# Fitting a minibinder to a YbjN domain, swap by swap

The surface this binder covers is mostly beta sheet, with exposed hydrophobic side chains bordered by serines and acidic residues. It belongs to a YbjN domain-containing protein from an unclassified alphaproteobacterium.

The target sequence: MQTSQALAADIDAIADHLRLLGLPIEVVDLSGGSKGIRATTSGIPFSAFLFKNDEQNSPYLMLSAMFPDRKVSLEWANAWNSRFPLTRATVASEGEPMLTQAIILTGIDTDHLKEVASWWDLLLRIFVEDILSVSPLPPT

The starting binder, a helical design of 82 residues: DLKKEFEEKKEEVKKVIGSDPKTVARALMRLAKVILAMKKKGEVTEEIKKEFMEIADLAKKKHPNDMELKYIEIEIIALMFN

This is the structural model for those sequences.
């Protein structure tokens, strides 16, 4: 039996909880002395980081995955967002597809993080399939 | 040859660092792609990691509310270290 706990807005605590869910996790140093998370779900790598405007704003956790060797259209991303409103598909400056999910951390617990991770895994898997359908790898 | 491309793309980021965030992000992504190519060949040195971190930090300080710059930083750093 797992007892839910309040989730601290701290990258090391978040990494610990993702490890308890069974995800391979690495805490990485970012520019300016901040930290982020490199992780994998269903063999698909993704990253997580904390974002705040200031100390009194509600912090949130960003989950993100970018596929820098792929190209999609803005229209493709809009169609994704119409189908799957829980996440956000964007297209980076050179056509790279990105999937993100923002989670407000105020008042959430580890049971909520578990549900977030479950949805992220499902939607990221579908995202990869949809990318490959419109931007397949070249034959080897 | 990738080291030359790295220097060229690094200078392009510096050249546009004061421009709108979209222009900065485009330049930074191009630099990031050179670094990813260098990683595939085992050519990413600690100096290259440090130089990327410095320019990503500069971009973040110039455009503190831009999320694309943050996404580029973390995705590339995560890919570089794995």

All structures and binding effects here are computed, not measured. Swaps are always in the binder, and the residues they touch are the target's. Each variant is built from the best design so far, the incumbent, and compared with it.

## 1. Met53Leu, Tyr71His and Glu75Met

Met53 rests on the target's Leu30 and Ser31. Tyr71 spans the sheet from Phe49 to Thr100, and Glu75 hydrogen-bonds to Ser64. Would this variant bind more weakly or more strongly?

More strongly, the prediction says, and it becomes the incumbent. His71 takes over the Ser64 bond, Met75 lies against Met66 and Pro68, and Leu53 stays on Ser31. Satisfying the serine without burying a carboxylate may be the advantage.

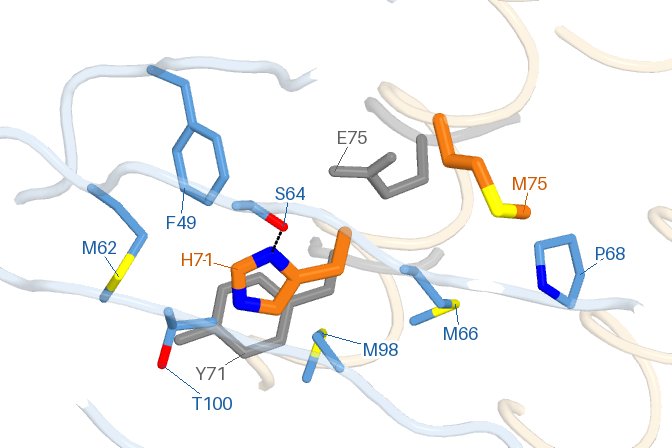
Tyr71His and Glu75Met near the target's Phe49, Ser64 and Met66, with old side chains gray, new ones orange and target residues blue. Each close-up shows one of several predicted models, with close polar atoms joined by dashes; only those that persist from model to model count as bonds in the text.

## 2. Lys70His and Ile77Val

Lys70 leans on the target's Phe49, and Ile77 on Val28 and Leu30. How do these swaps rate?

Most likely beneficial in the model, so both carry forward. His70 reaches Phe51 as well as Phe49, while the smaller Val77 keeps isoleucine's partners. A ring may suit this aromatic patch, though neither swap is tested alone.

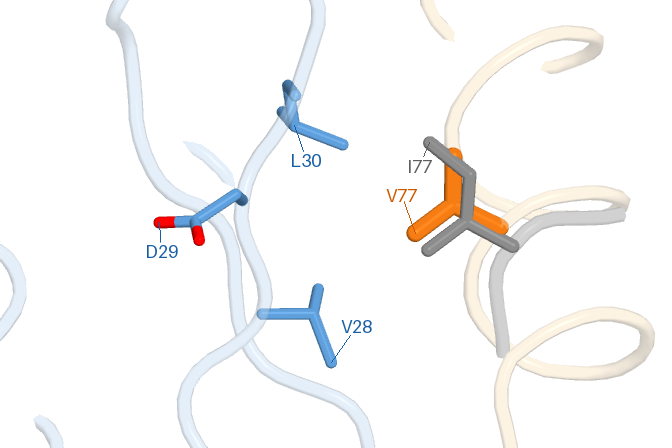
Ile77Val beside the target's Val28 and Leu30.

## 3. Arg26His and Glu68Leu

Arg26 lies against the target's Ser93 and Glu94, while Glu68 hydrogen-bonds to Ser93's side chain and backbone. Does the variant gain or lose affinity?

It loses predicted affinity. His26 finds a hydrogen bond to Glu94, but Leu68 only grazes the target. Leucine has no polar group to offer Ser93, a plausible cost.

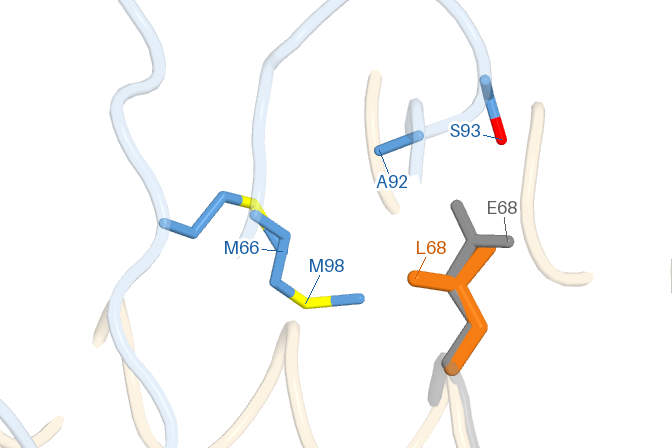
Glu68Leu near the target's Ala92, Ser93 and Met98.

## 4. Glu73Leu and Asn82Gln

Glu73 touches the target's Leu30 and hydrogen-bonds to Ser31's side chain and backbone. Asn82 just brushes Arg38. Weaker or stronger?

Far weaker, by prediction, with no reliable docked arrangement. Removing the carboxylate that holds Ser31 seems a likelier cause than lengthening a marginal terminal residue.

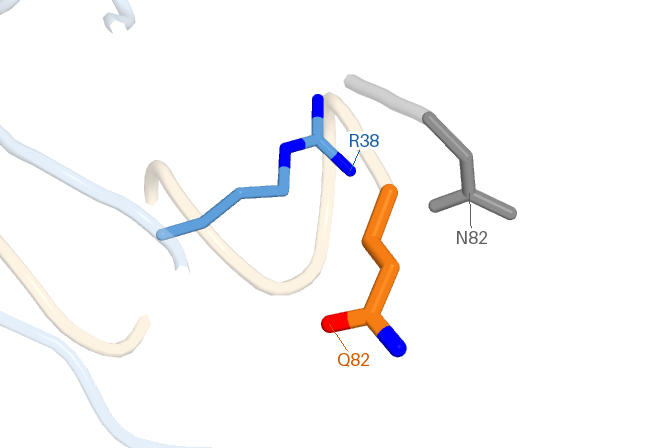
Asn82Gln near the target's Arg38, with the variant overlaid on the earlier design's pose.

## 5. Met29Leu, Lys41Glu and Ile72Val

Met29 sits against the target's Met66 and Glu96. Ile72 skims Met66, and Lys41 has no lasting partner. Do these swaps help or harm binding?

They are expected to harm it. Leu29 makes only glancing contact, Val72 still skims Met66, and Glu41 stays clear. These modest contact changes leave the cause uncertain.

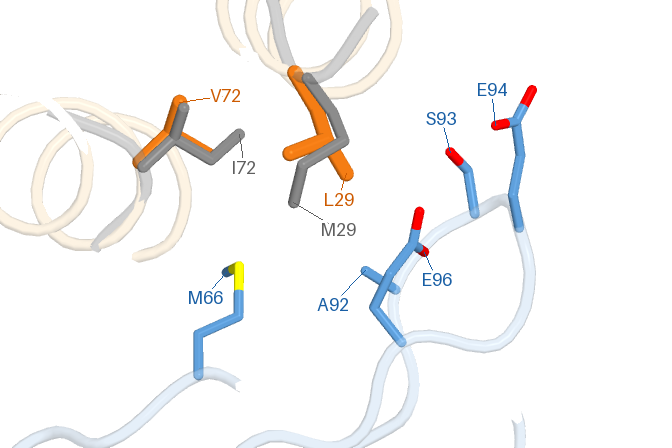
Met29Leu and Ile72Val near the target's Met66 and Glu96.

## 6. Arg26Thr and Phe81Leu

Arg26 rests on the target's Ser93 and Glu94, and Phe81's backbone hydrogen-bonds to Arg38. Is affinity gained or lost?

Neither, as computed, and the incumbent stays. Thr26 hydrogen-bonds to Ser93, while the binder's Glu68 lets go of that serine and Leu81 loses steady contact. The changes may cancel out.

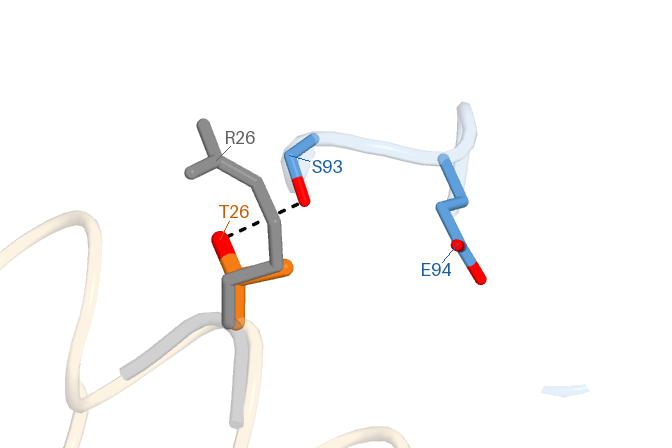
Arg26Thr beside the target's Ser93 and Glu94.

## 7. Met29Ser, Met67Ala and Phe81Asn

Met29 contacts the target's Met66 and Glu96, Met67 covers Phe49 and Phe51, and Phe81 has its backbone bond to Arg38. Would the variant bind more weakly or more strongly?

More strongly, most likely, in the model, and it takes over as incumbent. All three new residues touch the target only lightly, but the binder's Lys22 and Arg26 gain hydrogen bonds at Val91 and Ser93 respectively. Trimming bulk may let their helix settle against that edge.

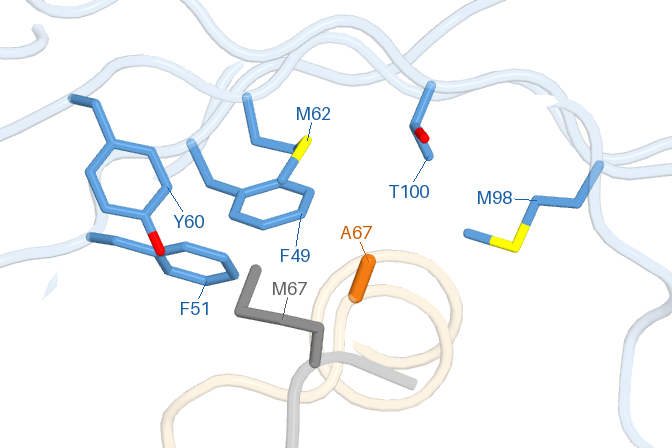
Met67Ala near the target's Phe49, Phe51 and Met98.

## 8. Lys22Arg, Lys33Arg and His70Arg

Lys22 hydrogen-bonds to the target's Val91 backbone, Lys33 forms a salt bridge with Glu94, and His70 lies on Phe49 and Phe51. How do three arginines rate?

Neutral, by prediction, so none is kept. Arg22 bonds to Ser93 through its backbone, Arg33 pairs with Glu96, and Arg70 covers both phenylalanines while bonding to Leu50's backbone. Arginine's flat, charged tip apparently does comparable work.

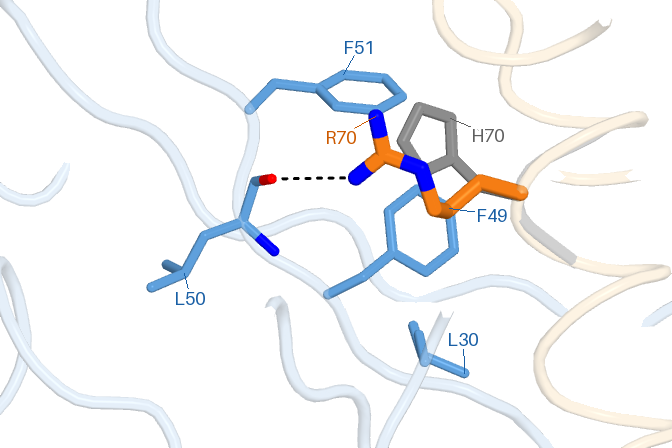
His70Arg beside the target's Phe49, Leu50 and Phe51.

## 9. Asp66Glu, Ile72Val and Asn81Glu

The old contacts are all faint: Asp66 with the target's Phe51, Ile72 with Met66, and Asn81 with Glu26 and Val28. Does affinity rise or fall?

It is predicted to fall. The binder's Glu81 puts negative charge near the target's Glu26, suggesting repulsion, and Glu66 has no steady partner. Ile72Val also appears in variant 5, so it may share the blame.

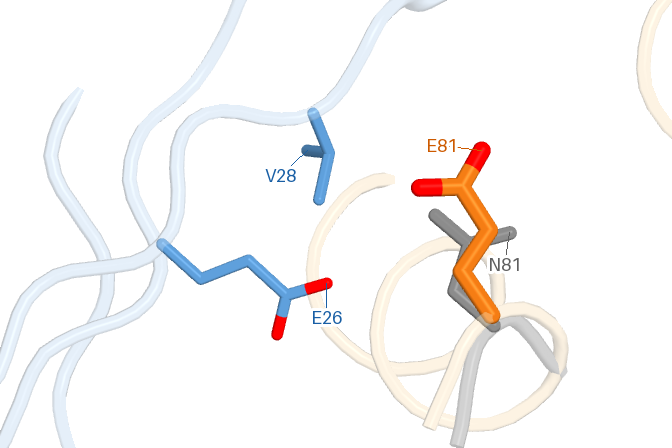
Asn81Glu near the target's Glu26 and Val28.

## 10. Asp20Pro and Lys33Arg

Asp20 sits in a loop with no regular target contact, and Lys33 pairs with the target's Glu94. Weaker or stronger?

Probably neither: the predictions are roughly equal, and the incumbent stays. Pro20 remains off the interface, and Arg33 again switches to Glu96. Either glutamate seems an acceptable partner.

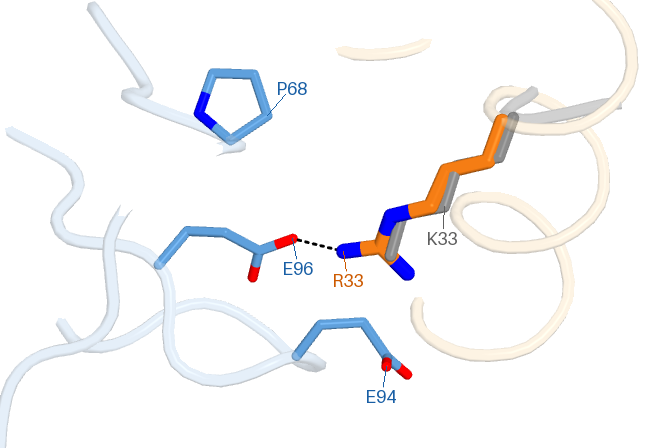
Lys33Arg near the target's Glu94 and Glu96.

## 11. Lys60Ile, Asp66His and His71Ser

Lys60 hydrogen-bonds to the target's Ser31 and Ser34, and Asp66 brushes Phe51. His71 bonds to Ser64 while nestling against Ala65, Met66 and Met98. Are the swaps beneficial or harmful?

Harmful, according to the computation. Ser71 keeps the Ser64 bond but loses the surrounding packing, and neither Ile60 nor His66 holds a contact. A thinner center and a looser grip on Ser31 could both contribute.

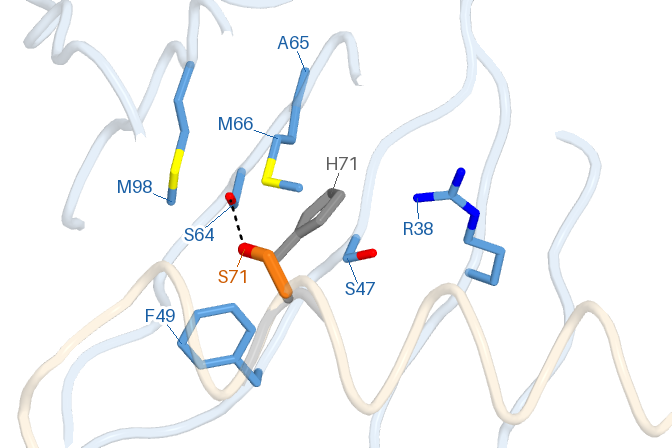
His71Ser near the target's Ser64, Met66 and Met98.

## 12. Lys22Ile, Ile74Leu and Ala78Leu

Lys22 holds the target's Val91 backbone. Ile74 sits among Val28, Leu30, Gly36, Arg38, Ser47 and Phe49, and Ala78 touches Arg38. Does the variant gain affinity or lose it?

Predicted affinity is about unchanged, and the swaps are dropped. Ile22 gives up the hydrogen bond and Leu74 leaves Leu30 and Ser47, while Leu78 adds Val28. This patch seems to accept different aliphatic shapes.

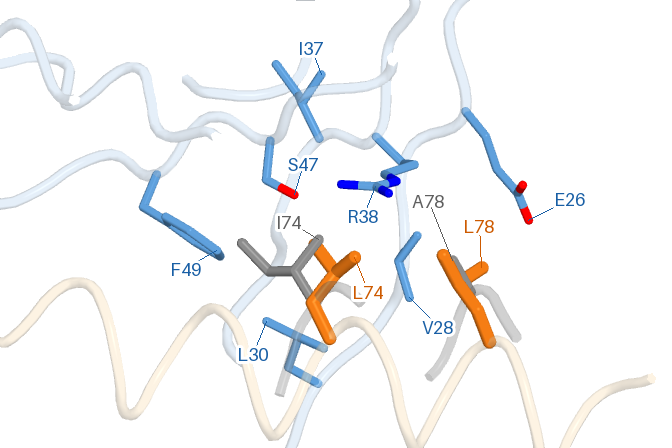
Ile74Leu and Ala78Leu near the target's Val28, Leu30 and Arg38.

## 13. Asp57Ser, Glu68Gln and Val77Leu

Asp57 rests on the target's Ser31, Glu68 bonds to Ser93 close to the like-charged Glu96, and Val77 covers Val28 and Leu30. Would binding be weaker or stronger?

Much weaker, the model suggests. Gln68 keeps the Ser93 bonds and removes the like-charge pairing, yet Ser57 hardly reaches Ser31 and Leu77 loses Val28. The contacts alone don't explain so large a drop.

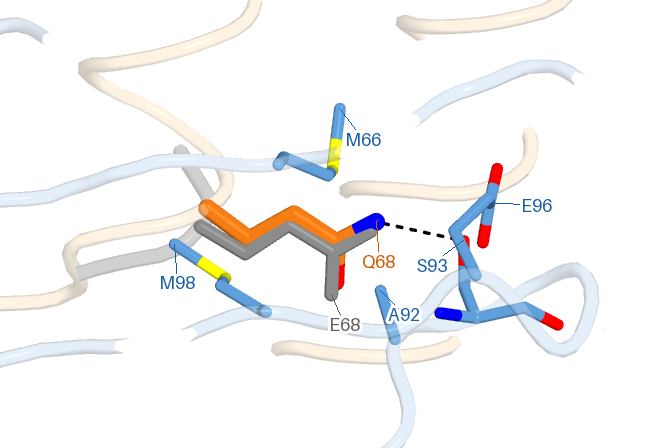
Glu68Gln near the target's Ser93, Glu96 and Met98.

## 14. Ser29Asp and Asp57Gln

Ser29 hovers by the target's Ser93, Glu94 and Glu96, and Asp57 touches Ser31. How does this pair rate?

Harmful, most likely, in the prediction. Gln57 still touches Ser31, but Asp29 sits close to Glu96 and the binder's Lys33 loses its salt bridge. The acidic edge probably resists this extra carboxylate.

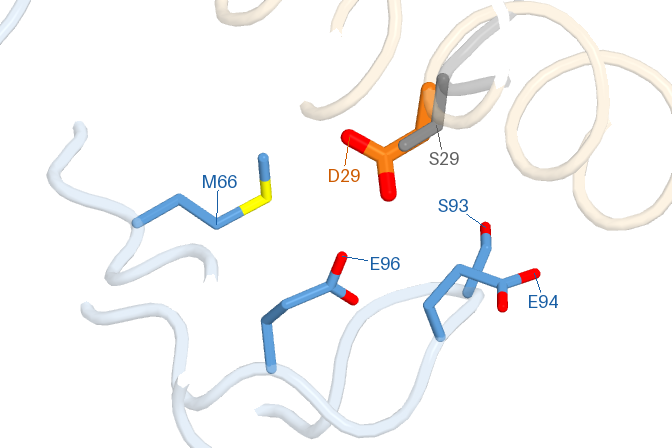
Ser29Asp near the target's Glu94 and Glu96.

## 15. Lys22Arg, Ala67Pro and Ile74Val

Lys22 bonds to the target's Val91, Ala67 grazes Phe49 and Phe51, and Ile74 stretches from Val28 to Phe49. Is affinity gained or lost?

Neither, as modelled, so the incumbent stands. Val74 retains just Leu30, Arg38 and Ser47. Pro67 settles on Phe51 and Arg22 bonds to the backbone of Val91 and Ala92, perhaps compensating.

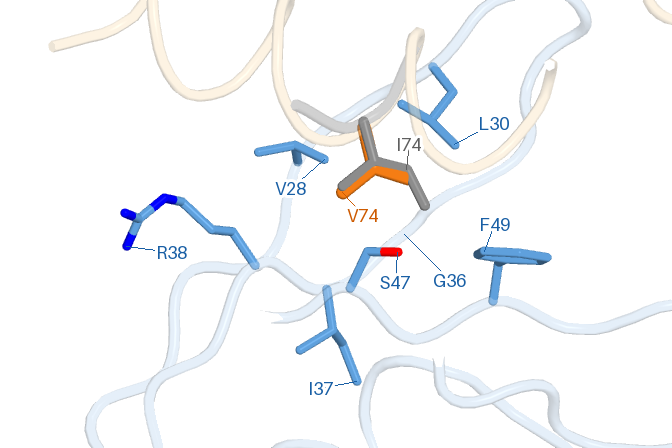
Ile74Val among the target's Leu30, Arg38, Ser47 and Phe49.

## 16. Arg26Leu, His71Met and Ile74Val

Arg26 hydrogen-bonds to the target's Ser93, His71 to Ser64, and Ile74 covers the patch around Leu30. Weaker or stronger?

Far weaker, by prediction. Leu26 and Met71 both pack against the target but lose those hydrogen bonds. Since Val74 is tolerated in variant 15, suspicion falls on these two, particularly on leaving the central Ser64 without its partner.

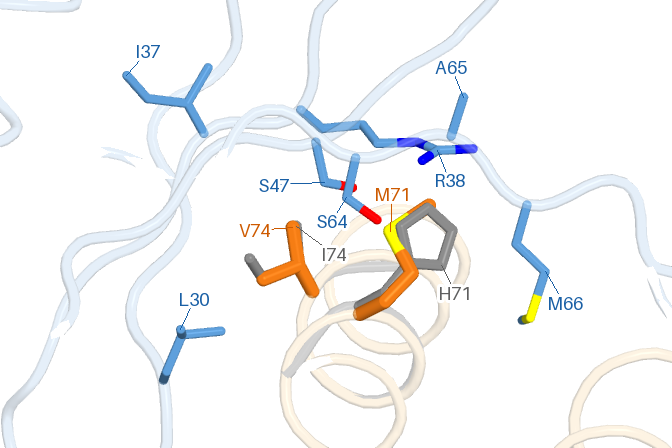
His71Met and Ile74Val near the target's Leu30, Ser64 and Met66.

## 17. Lys22Met, Ala67Glu and Glu73Trp

Lys22 bonds to the target's Val91, Ala67 lies lightly by Phe49 and Phe51, and Glu73 bonds to Ser31. Do these swaps help or harm?

They do severe harm in the computation, which yields no trustworthy complex. Tryptophan cannot reproduce the carboxylate's hold on Ser31, and Glu67 would bring charge to a hydrophobic patch. Either could be responsible.

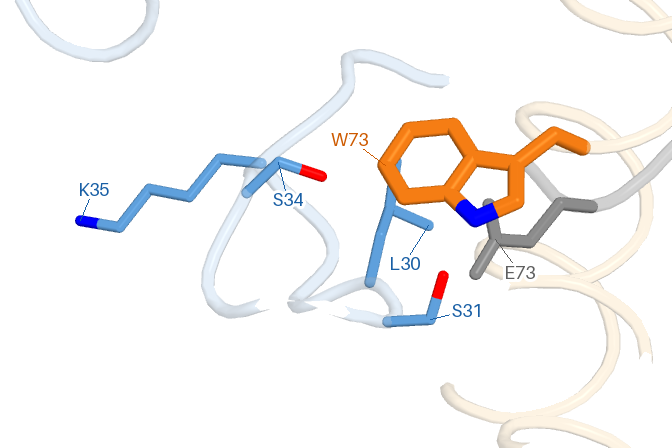
Glu73Trp near the target's Leu30 and Ser31, with the variant overlaid on the earlier design's pose.

## 18. Asn65Ile, His71Trp and Asn81Tyr

Asn65 brushes the target's Phe51, and Asn81 its Glu26 and Val28. His71 sits against Ser64, Met66 and Met98. Does the variant gain or lose affinity?

It is predicted to lose heavily, and its placement is uncertain. Tryptophan may be too bulky for the central site, although the starting tyrosine fits there and the other swaps could matter too.

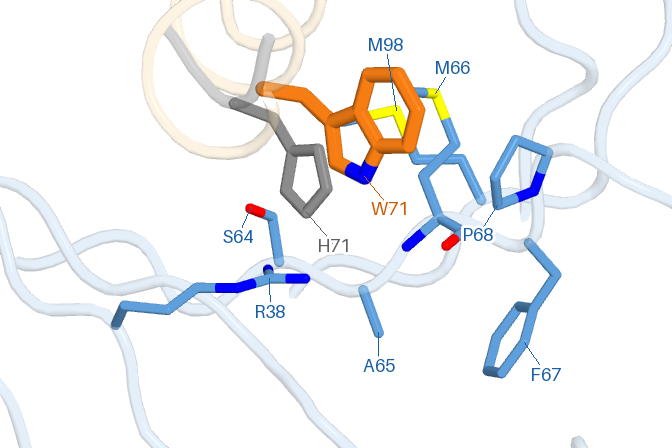
His71Trp near the target's Ser64, Met66 and Met98, with the variant overlaid on the earlier design's pose.

## 19. Asp57Asn, Glu73Tyr and Ala78Asn

Asp57 and Glu73 both meet the target's Ser31, and Ala78 rests on Arg38. Would this variant bind more weakly or more strongly?

Far more weakly, the model indicates, with no convincing binding position. Every variant replacing Glu73 ends this way, which implicates its Ser31 bonds, though other swaps always come along.

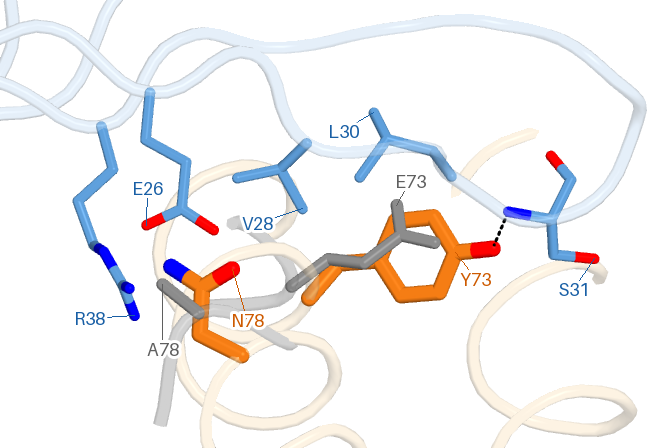
Glu73Tyr and Ala78Asn near the target's Leu30, Ser31 and Arg38.

## What this target wants

The best design is variant 7, which carries the swaps from variants 1, 2 and 7. It has a confidently modelled interface and is predicted to bind far better than the starting design.

Its sequence: DLKKEFEEKKEEVKKVIGSDPKTVARALSRLAKVILAMKKKGEVTEEIKKEFLEIADLAKKKHPNDAELHHIEIMIVALMNN

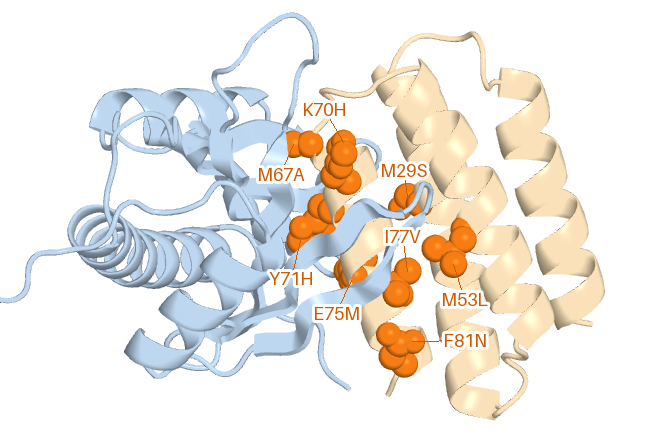
The final complex, with the target pale blue, the binder pale orange and side chains that differ from the start as orange spheres.

The predictions favor a snug helix across the sheet, held by well-placed hydrogen bonds. At binder position 71, histidine both packs and bonds to the target's Ser64. Aliphatic side chains at 74 and 77 cover the Val28 and Leu30 patch, histidine or arginine at 70 covers Phe49 and Phe51, and a small residue suffices at 67.

At one edge, they favor keeping the binder's Glu73, Lys60 and Asp57 around the target's Ser31. At the other, they favor Glu68 and a polar residue at 26 facing Ser93, with lysine or arginine at 33 for the target's Glu94 or Glu96.

Most of this is inferred from grouped swaps, but the computed results argue against acids at binder positions 29 and 81, where they face target glutamates, and against trading the hydrogen bonds at 60, 68, 71 or 73 for hydrophobic bulk.